# A helical minibinder against a 2Fe-2S domain

A surface that sets carboxylates beside exposed nonpolar groups poses a chemical problem: a binder must cover the greasy parts without stranding charges away from water. Such was this site on a 2Fe-2S iron-sulfur cluster binding domain-containing protein from Paraburkholderia elongata. All structures here were modeled, and every effect on binding is an estimate that no experiment has tested.

Target sequence: MSNINPIENQPHAESVLADVQTVASLVLTTREGLTHRLEARPGLSVMEIIRDAGIDELLALCGGSCSCATCHVYIDPEFEGRLGRMSDDENDLLDAASNRKANSRLSCQLLFRDELEGLKVTIAQD

Starting binder, 64 residues: SYEELFAILAKIYYILAKLARRQKGKDEKAYMRLKELANIIEKLMKIAQRKIIEEERRHRRLNQ

The two are predicted to dock like this:
Amino acid sequence: MSNINPIENQPHAESVLADVQTVASLVLTTREGLTHRLEARPGLSVMEIIRDAGIDELLALCGGSCSCATCHVYIDPEFEGRLGRMSDDENDLLDAASNRKANSRLSCQLLFRDELEGLKVTIAQD
Amino acid sequence: SYEELFAILAKIYYILAKLARRQKGKDEKAYMRLKELANIIEKLMKIAQRKIIEEERRHRRLNQ
Repeated sequence: MSNINPIENQPHAESVLADVQTVASLVLTTREGLTHRLEARPGLSVMEIIRDAGIDELLALCGGSCSCATCHVYIDPEFEGRLGRMSDDENDLLDAASNRKANSRLSCQLLFRDELEGLKVTIAQD
Repeated sequence: SYEELFAILAKIYYILAKLARRQKGKDEKAYMRLKELANIIEKLMKIAQRKIIEEERRHRRLNQ
């Protein structure tokens, strides 16, 4: 299925790229290894950004439950110093997870900010 | 539905994670047992998630 955005309905890409607000994005790697560049607006959580992009793995399950099965992601270590502090709840949920890594976060707990431009996110695999 | 099942399992997982934290450093046997239960719930959640995704893909095919 390759019809996600087949229509050339966008305005001039050059003028959009000149707008700072339209260059904010994150890079998602799905469980299948597919890479997607997703539009990211400050104030949305990483989970909301992924869900809004129509990624199946988060569609029905990320409505705020903060479950490790759907919200659990790995963040590329280059961004580690720019992430918000992990709450006790997030740490406890991740500690109970079977696939926790040093770069594990719950995507619903990460609010996107301009400092996170280009954030590299991988959906956690079991 | 599998969505309802997942939501219930997610609540159970949260409770188990918080209970396990309370026992860490106090009753290590209880801590480890609670983590074992959470791991079982995690596996069930992944099964439910797979079923939800399969149903969603079926709906997309019908819309093609």

The binder's two helices lay across the target's acidic helix, running from Asp88 to Ala96, and the neighboring loops, which carried Leu61, Cys68 and Thr70. Each variant was made from the best design so far, called the baseline, and compared with it. Throughout, changed residues belong to the binder and the partners they touch belong to the target.

## The Leu93 patch and nearby loops

The first variant combined Y13S and A17I. Tyr13 had rested on the target's Cys68, Leu93 and Ala96 and hydrogen-bonded to the backbone of Leu93 and Ala97, while Ala17 had touched Leu93. The pair was predicted to bind far worse, and no reliable complex emerged. Serine probably left a hollow, and isoleucine may have crowded Leu93, but the effects could not be separated.

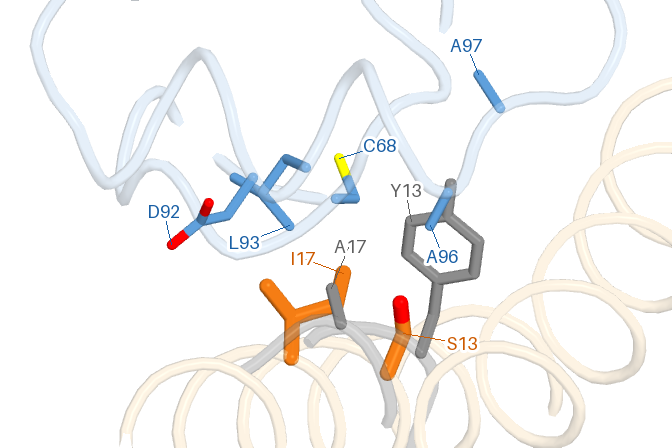
Y13S and A17I near Cys68, Leu93 and Ala96, with old side chains gray, new ones orange and target residues blue. In every panel, a dashed line is a polar contact in that particular model; some don't hold up in repeat predictions, and the text doesn't count them.

Next came F6Y, Y31F, E42H and R60K. Phe6 had lain against the target's Leu61, Ser67 and Thr70, and Tyr31 had hydrogen-bonded to Asp95; Glu42 and Arg60 only grazed the target. Computed binding held about level, and the baseline stayed. Tyr6 kept Leu61 and hydrogen-bonded to Thr70, His42 met Ala69 and Thr70, and Phe31 and Lys60 had no lasting partner. The Asp95 bond was either dispensable or compensated.

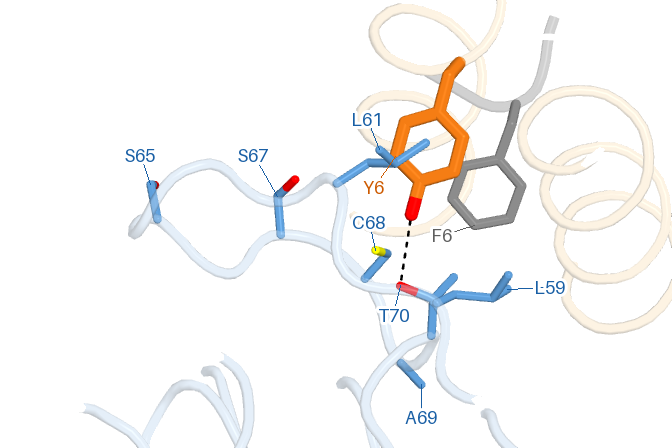
F6Y beside the target's Leu61, Ser67 and Thr70.

Q49T and I53K replaced a glutamine lying on the target's Leu61 and Thr70 and an isoleucine brushing Asp56. The variant performed much like the baseline in silico and was not kept. Thr49 touched Leu59 and Leu61, apparently an even trade, while Lys53 formed no stable pair with Asp56.

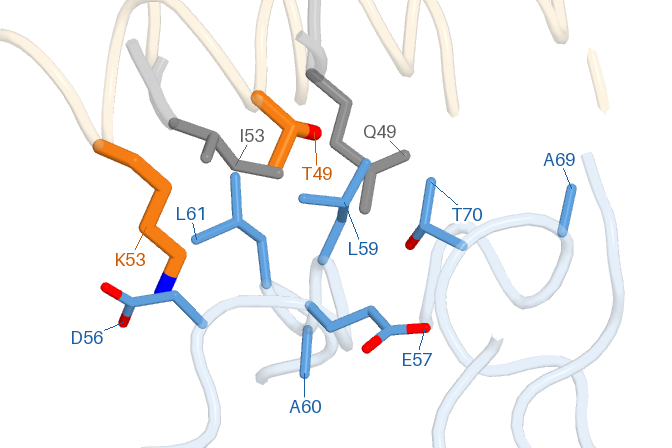
Q49T and I53K near the target's Asp56, Leu59, Leu61 and Thr70.

A17V enlarged the alanine facing the target's Leu93, and E42K reversed a charge at the fringe of Ala97, Ser98 and Asn99. Computed binding went down sharply, leaving no dependable model. A branched residue at 17 had now featured in two large losses, hinting at tight space, although Lys42 could also have contributed.

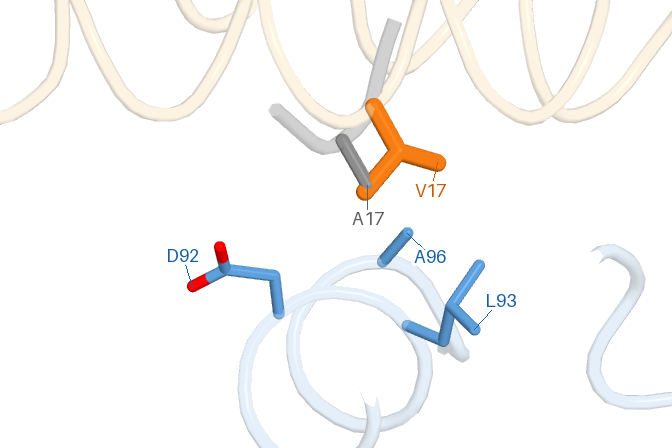
A17V facing the target's Asp92, Leu93 and Ala96.

## The acidic helix and the Thr70 loop

K18Y and Q49F put rings in place of Lys18, which had formed salt bridges with the target's Asp89 and Asp92, and Gln49, the neighbor of Leu61 and Thr70. Together they were predicted to impair binding severely, and the binder's placement became uncertain. Tyrosine could not supply the lost positive charge, and phenylalanine may have been too bulky.

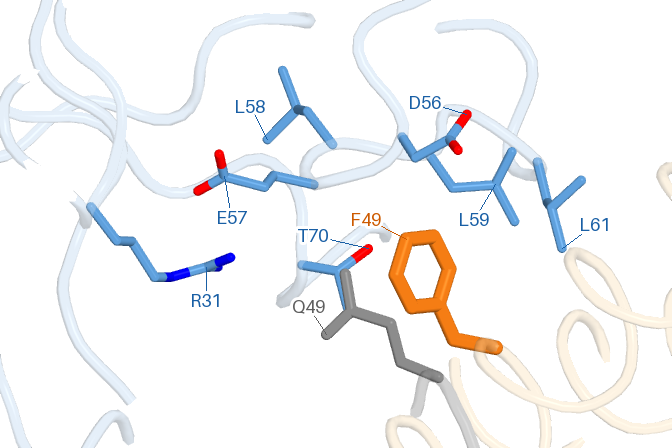
Q49F among the target's Leu59, Leu61 and Thr70.

Another variant carried Y13F, Y14R, M45A and R60E. Tyr13 had covered the target's Leu93 patch, Tyr14 had touched Leu93 and hydrogen-bonded to Asp89, Met45 had rested on Ser67 and Ala69, and Arg60 had skimmed Asp56. It underperformed badly in silico, without a trustworthy pose. Losing nonpolar cover at 14 and 45 was a plausible cause, though no single change could be blamed.

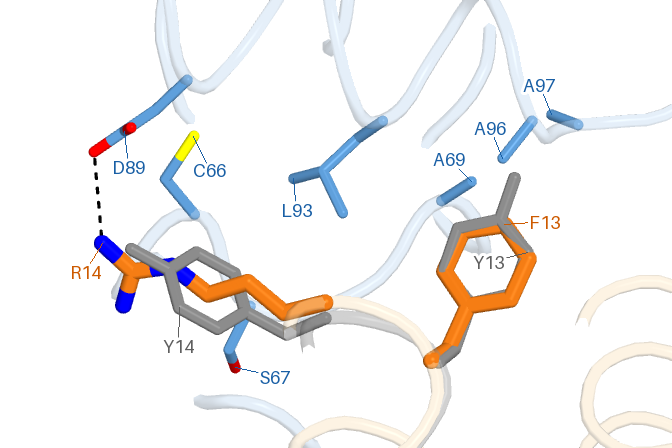
Y13F and Y14R near the target's Asp89, Leu93 and Ala96.

R21P removed a salt bridge to the target's Asp92, and K46Y replaced a lysine lying against Asp126. This variant was predicted to bind better and became the baseline. Pro21 hardly reached Asp92, but Tyr46 spanned Thr70 and Asp126. Elsewhere, the binder's Phe6 gained Cys68, Ile53 settled on Asp56, and Tyr14 exchanged Leu93 for Ser67. The broad ring at 46 seemed the likelier benefit, although it was not tested alone.

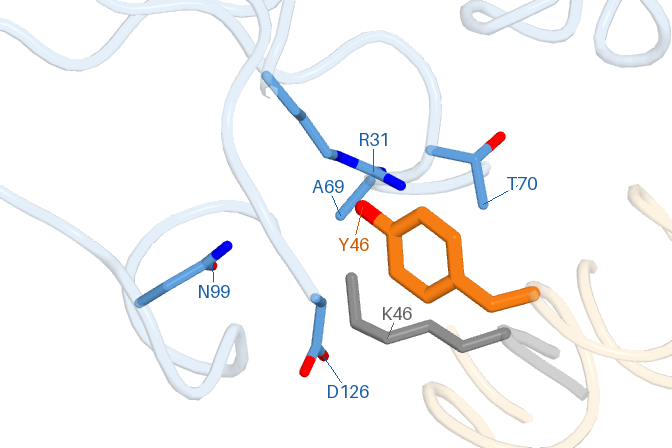
K46Y beside the target's Thr70 and Asp126.

Y14P, A17S, I52K and I53V followed. Tyr14 had engaged the target's Ser67 and Asp89, Ala17 had met Leu93, and Ile52 and Ile53 had touched Leu61 and Asp56, respectively. Computed binding fell steeply, and no credible complex remained. Proline lacks the amide hydrogen needed within a helix, and serine and lysine brought polar groups to leucine surfaces; any of these could have mattered.

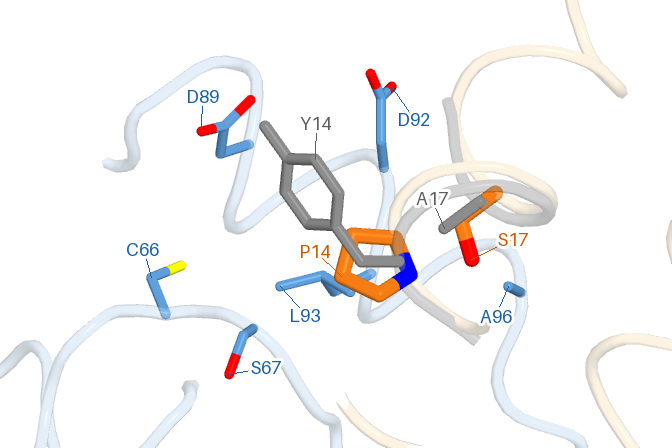
A17S and Y14P, laid onto the earlier design's pose, near the target's Ser67, Asp89 and Leu93.

## The polar rim and the Ala96 turn

E42P and R57M altered the second helix. In this baseline, Glu42 had touched the target's Ala97 and hydrogen-bonded to both the side chain and backbone of Ser98, while Arg57 had paired with Asp56. The changes were predicted to diminish binding greatly. Neither replacement held a contact, and the binder's Phe6 lost Cys68 while its Lys35 lost Asp95 and Ala96. Such scattered losses suggested that proline had disturbed the helix.

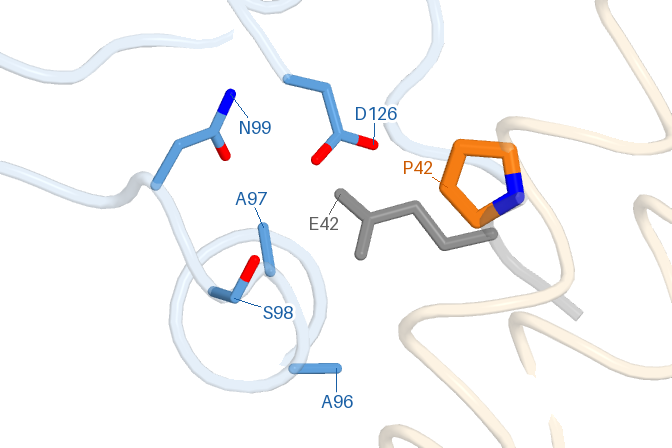
E42P near the target's Ala97, Ser98 and Asn99.

K18T shortened the lysine bridging the target's Asp89 and Asp92, and K35R replaced one that touched Ala96 and bonded to the Asp95 backbone. The variant was predicted to bind worse. Thr18 scarcely reached either aspartate, whereas Arg35 kept the backbone bond but not Ala96. As with tyrosine at 18, the missing positive charge offered the simplest explanation.

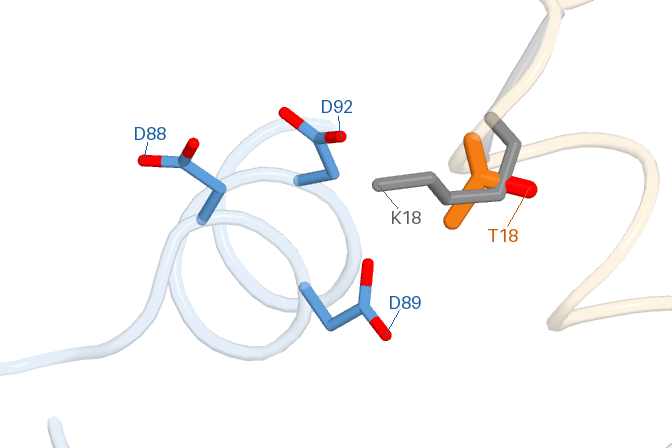
K18T opposite the target's Asp88, Asp89 and Asp92.

Y13F, N39Q, I53A and N63H were then combined. Tyr13 had contacted the target's Ala69, Leu93 and Ala96, with backbone hydrogen bonds to Leu93 and Ala97. Asn39 had grazed Ala96 through Ser98, Ile53 had touched Asp56, and Asn63 had no regular partner. Computed binding went up, and all four changes entered the baseline. Phe13 preserved the nonpolar contacts, Gln39 reached Ser98, Ala53 still met Asp56, and His63 stayed free. The binder's Gln49 also gained a hydrogen bond to the Glu57 backbone. The credit could not be divided, but the ring at 13 evidently worked without its hydroxyl.

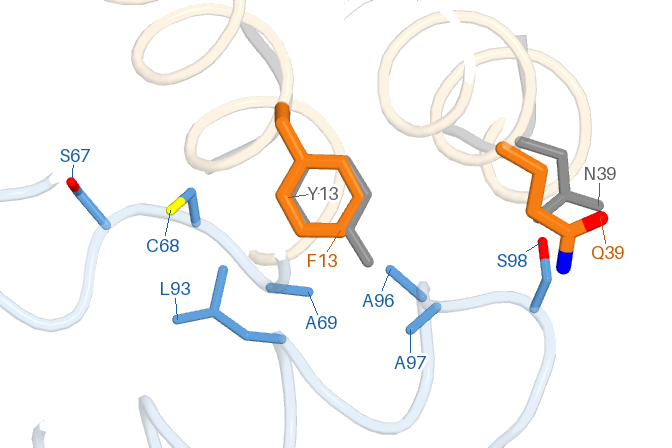
Y13F and N39Q near the target's Ala69, Leu93, Ala96 and Ser98.

## The cysteine loop and the Asp92 face

The next variant held F6I, A10P, Q39E and M45R. Phe6 had covered the target's Leu61, Cys62, Cys68 and Thr70, Ala10 had skirted Ser67 and Cys68, Gln39 had touched Ser98, and Met45 had lain on Cys68 and Thr70. It was predicted to bind much worse, with no settled pose. A lost ring, a helical proline and new charges at packed positions were all possible causes.

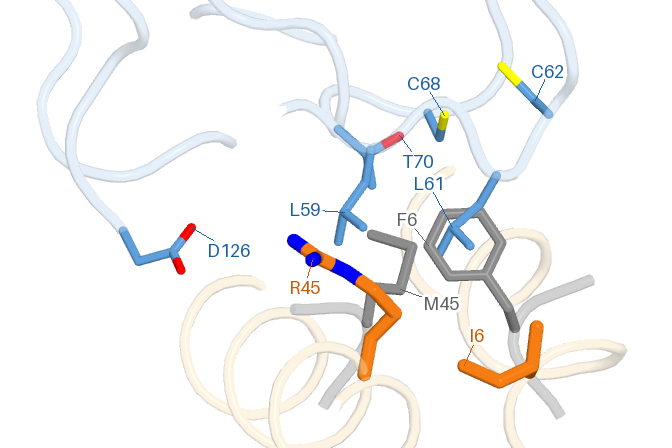
M45R and F6I around the target's Leu61, Cys62, Cys68 and Thr70.

F13Y restored the hydroxyl to the ring on the target's Ala69, Leu93 and Ala96, while A17V enlarged the adjacent contact with Leu93. Computed binding dropped heavily, and the complex could not be modeled reliably. Since earlier baselines had accommodated Tyr13, valine was the stronger suspect.

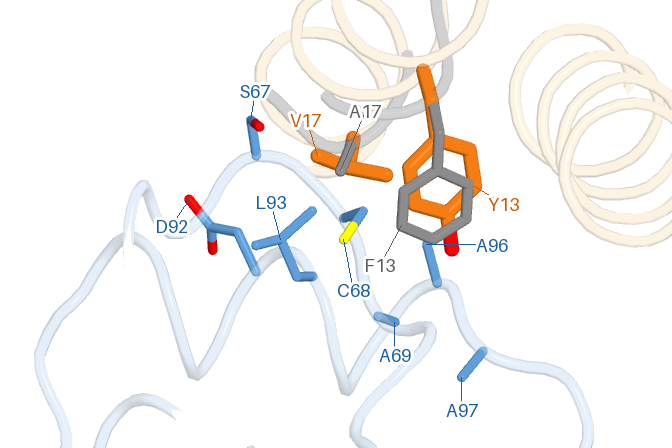
F13Y and A17V beside the target's Ala69, Leu93 and Ala96.

A17V was also paired with P21H, changing the alanine on the target's Leu93 and the proline that barely reached Asp92. This variant underperformed by a wide margin in silico. Val17 touched Asp92 and Leu93, and His21 hydrogen-bonded to Asp92. The binder's Lys24 and Tyr31 also engaged Asp95, and its Gln39 bonded to the Ala96 backbone. These added contacts did not explain the loss, though the recurrence of valine again suggested a poor fit at 17.

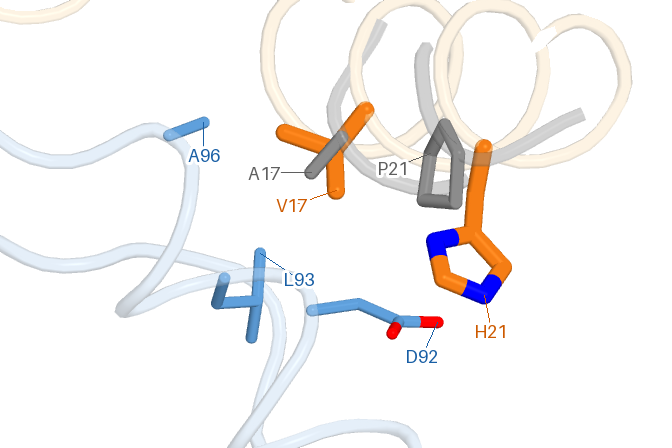
A17V and P21H against the target's Asp92, Leu93 and Ala96.

P21R and R22M replaced that same proline near the target's Asp92 and an arginine with no steady partner. They were predicted to boost binding, and both were carried forward. Arg21 recovered its salt bridge to Asp92, while Met22 made no lasting contact. Here too, the binder's Lys24 and Tyr31 engaged Asp95 and Gln39 bonded to the Ala96 backbone. Restored charge pairing and a more regular helix probably helped, which also pointed to Tyr46 as the source of the earlier gain.

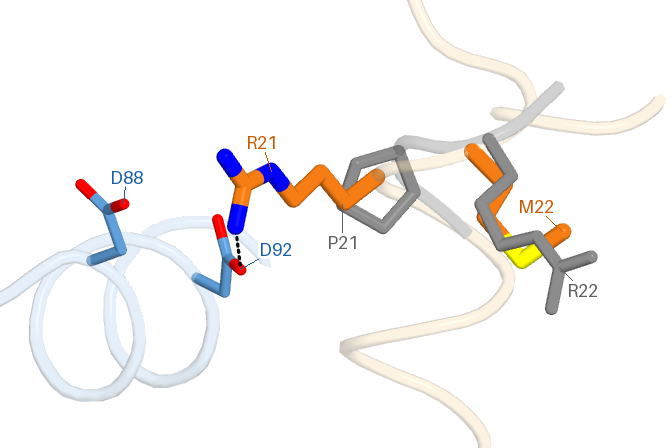
P21R and R22M, with the target's Asp88 and Asp92.

## Around Leu61, Cys68 and Leu93

Y14K, Q23Y, A30L and Q49E came together. Tyr14 had touched the target's Leu93 and hydrogen-bonded to Asp89, and Gln49 had lain on Leu59 and Leu61 while bonding to the Glu57 backbone. Gln23 and Ala30 had no stable partners. Computed binding went down. Lys14 paired with Asp89, bonded to the Cys66 backbone and still touched Leu93, while Tyr23 and Leu30 stayed unengaged. Glu49 kept the leucines but lost the backbone bond, and its charge may have been unwelcome near Asp56 and Glu57.

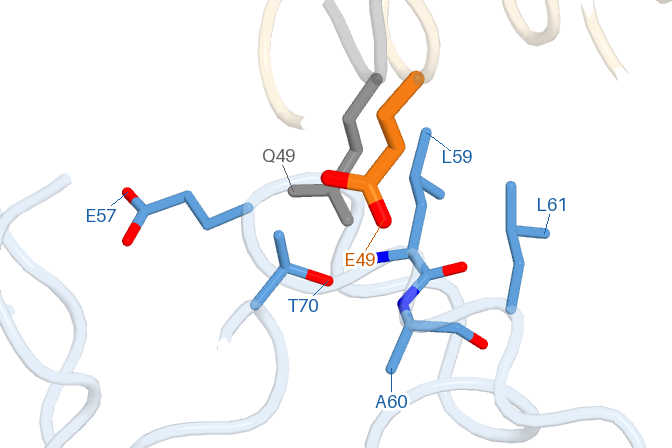
Q49E near the target's Glu57, Leu59 and Leu61.

E3R and A7P changed two early residues of the first helix, neither in regular contact with the target. Predicted binding was essentially unchanged, so the baseline stood. Arg3 just brushed Leu61, and Pro7 remained unengaged. Proline was perhaps tolerated because it lay nearer the start of the helix and off the interface.

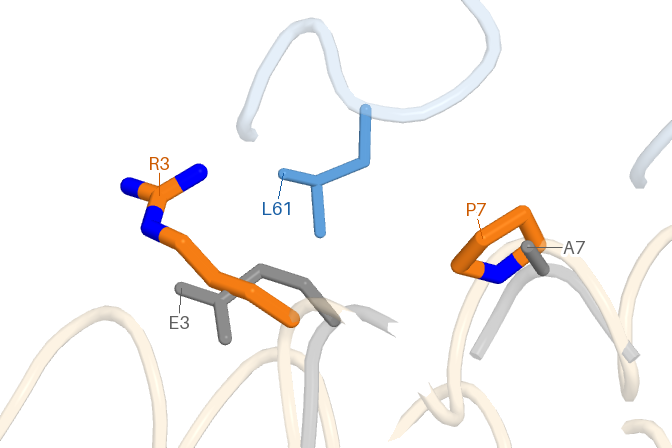
E3R and A7P, with the target's Leu61.

A10L enlarged an alanine that had grazed the target's Ser67 and Cys68, and Y31L removed a hydrogen bond to Asp95. The pair was predicted to impair binding greatly. Leu10 pressed on Cys68 and Leu31 had no steady partner. The binder's Met45 lost Cys68, and its Gln39 lost Ala96 and Ala97. Because an earlier variant had shed the Tyr31 bond without evident cost, crowding at 10 seemed the better explanation.

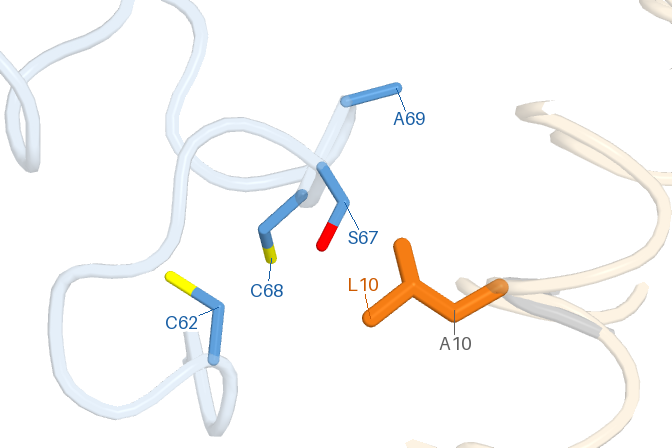
A10L beside the target's Ser67, Cys68 and Ala69.

F13V, R21Y, Y31K and M45L touched several patches at once. Phe13 had covered the target's Ala69, Leu93, Ala96 and Ala97, Arg21 had paired with Asp92, Tyr31 had bonded to Asp95, and Met45 had rested on Cys68 and Thr70. The variant was predicted to bind far worse and yielded no convincing complex. Valine, like serine, was probably too small at 13, though the other changes clouded that reading.

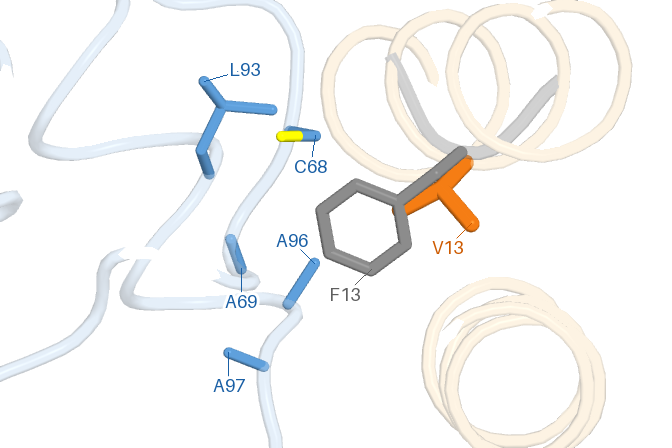
F13V, laid onto the earlier design's pose, near the target's Ala69, Leu93, Ala96 and Ala97.

## The whole interface

The best design was the baseline established by P21R and R22M. It differed from the start by Y13F, R22M, N39Q, K46Y, I53A and N63H, had a confidently modeled interface, and was predicted to bind far better.

Final binder: SYEELFAILAKIFYILAKLARMQKGKDEKAYMRLKELAQIIEKLMYIAQRKIAEEERRHRRLHQ

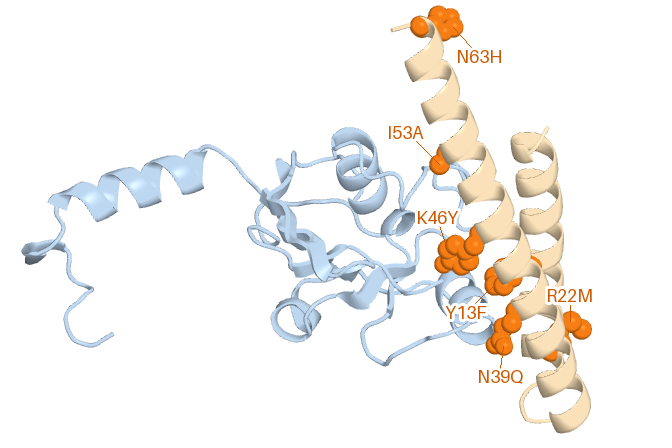
The final complex, with the target pale blue, the binder pale orange and side chains that differ from the start as orange spheres.

The predictions favored a nonpolar center on the binder: aromatic rings at 6 and 13 over the target's Leu61 and Leu93, Met45 on Cys68 and Thr70, and Tyr46 across Thr70 and Asp126. Alanine seemed to suit the close approaches at binder positions 10 and 17.

Around that center, they favored the binder's Lys18, Arg21 and Lys24 facing the target's Asp89, Asp92 and Asp95, with Tyr14 also bonding to Asp89. On the second helix, Gln39, Glu42 and a neutral residue at 49 met the target's backbone, while Arg50 and Arg57 paired with Asp126 and Asp56.

Since changes always came in groups, these preferences remain inferences. The predictions argued against bulk at 10 or 17, a small residue at 13, loss of the positive charge at 18, an acid at 49, and proline within the contacting stretches of either helix.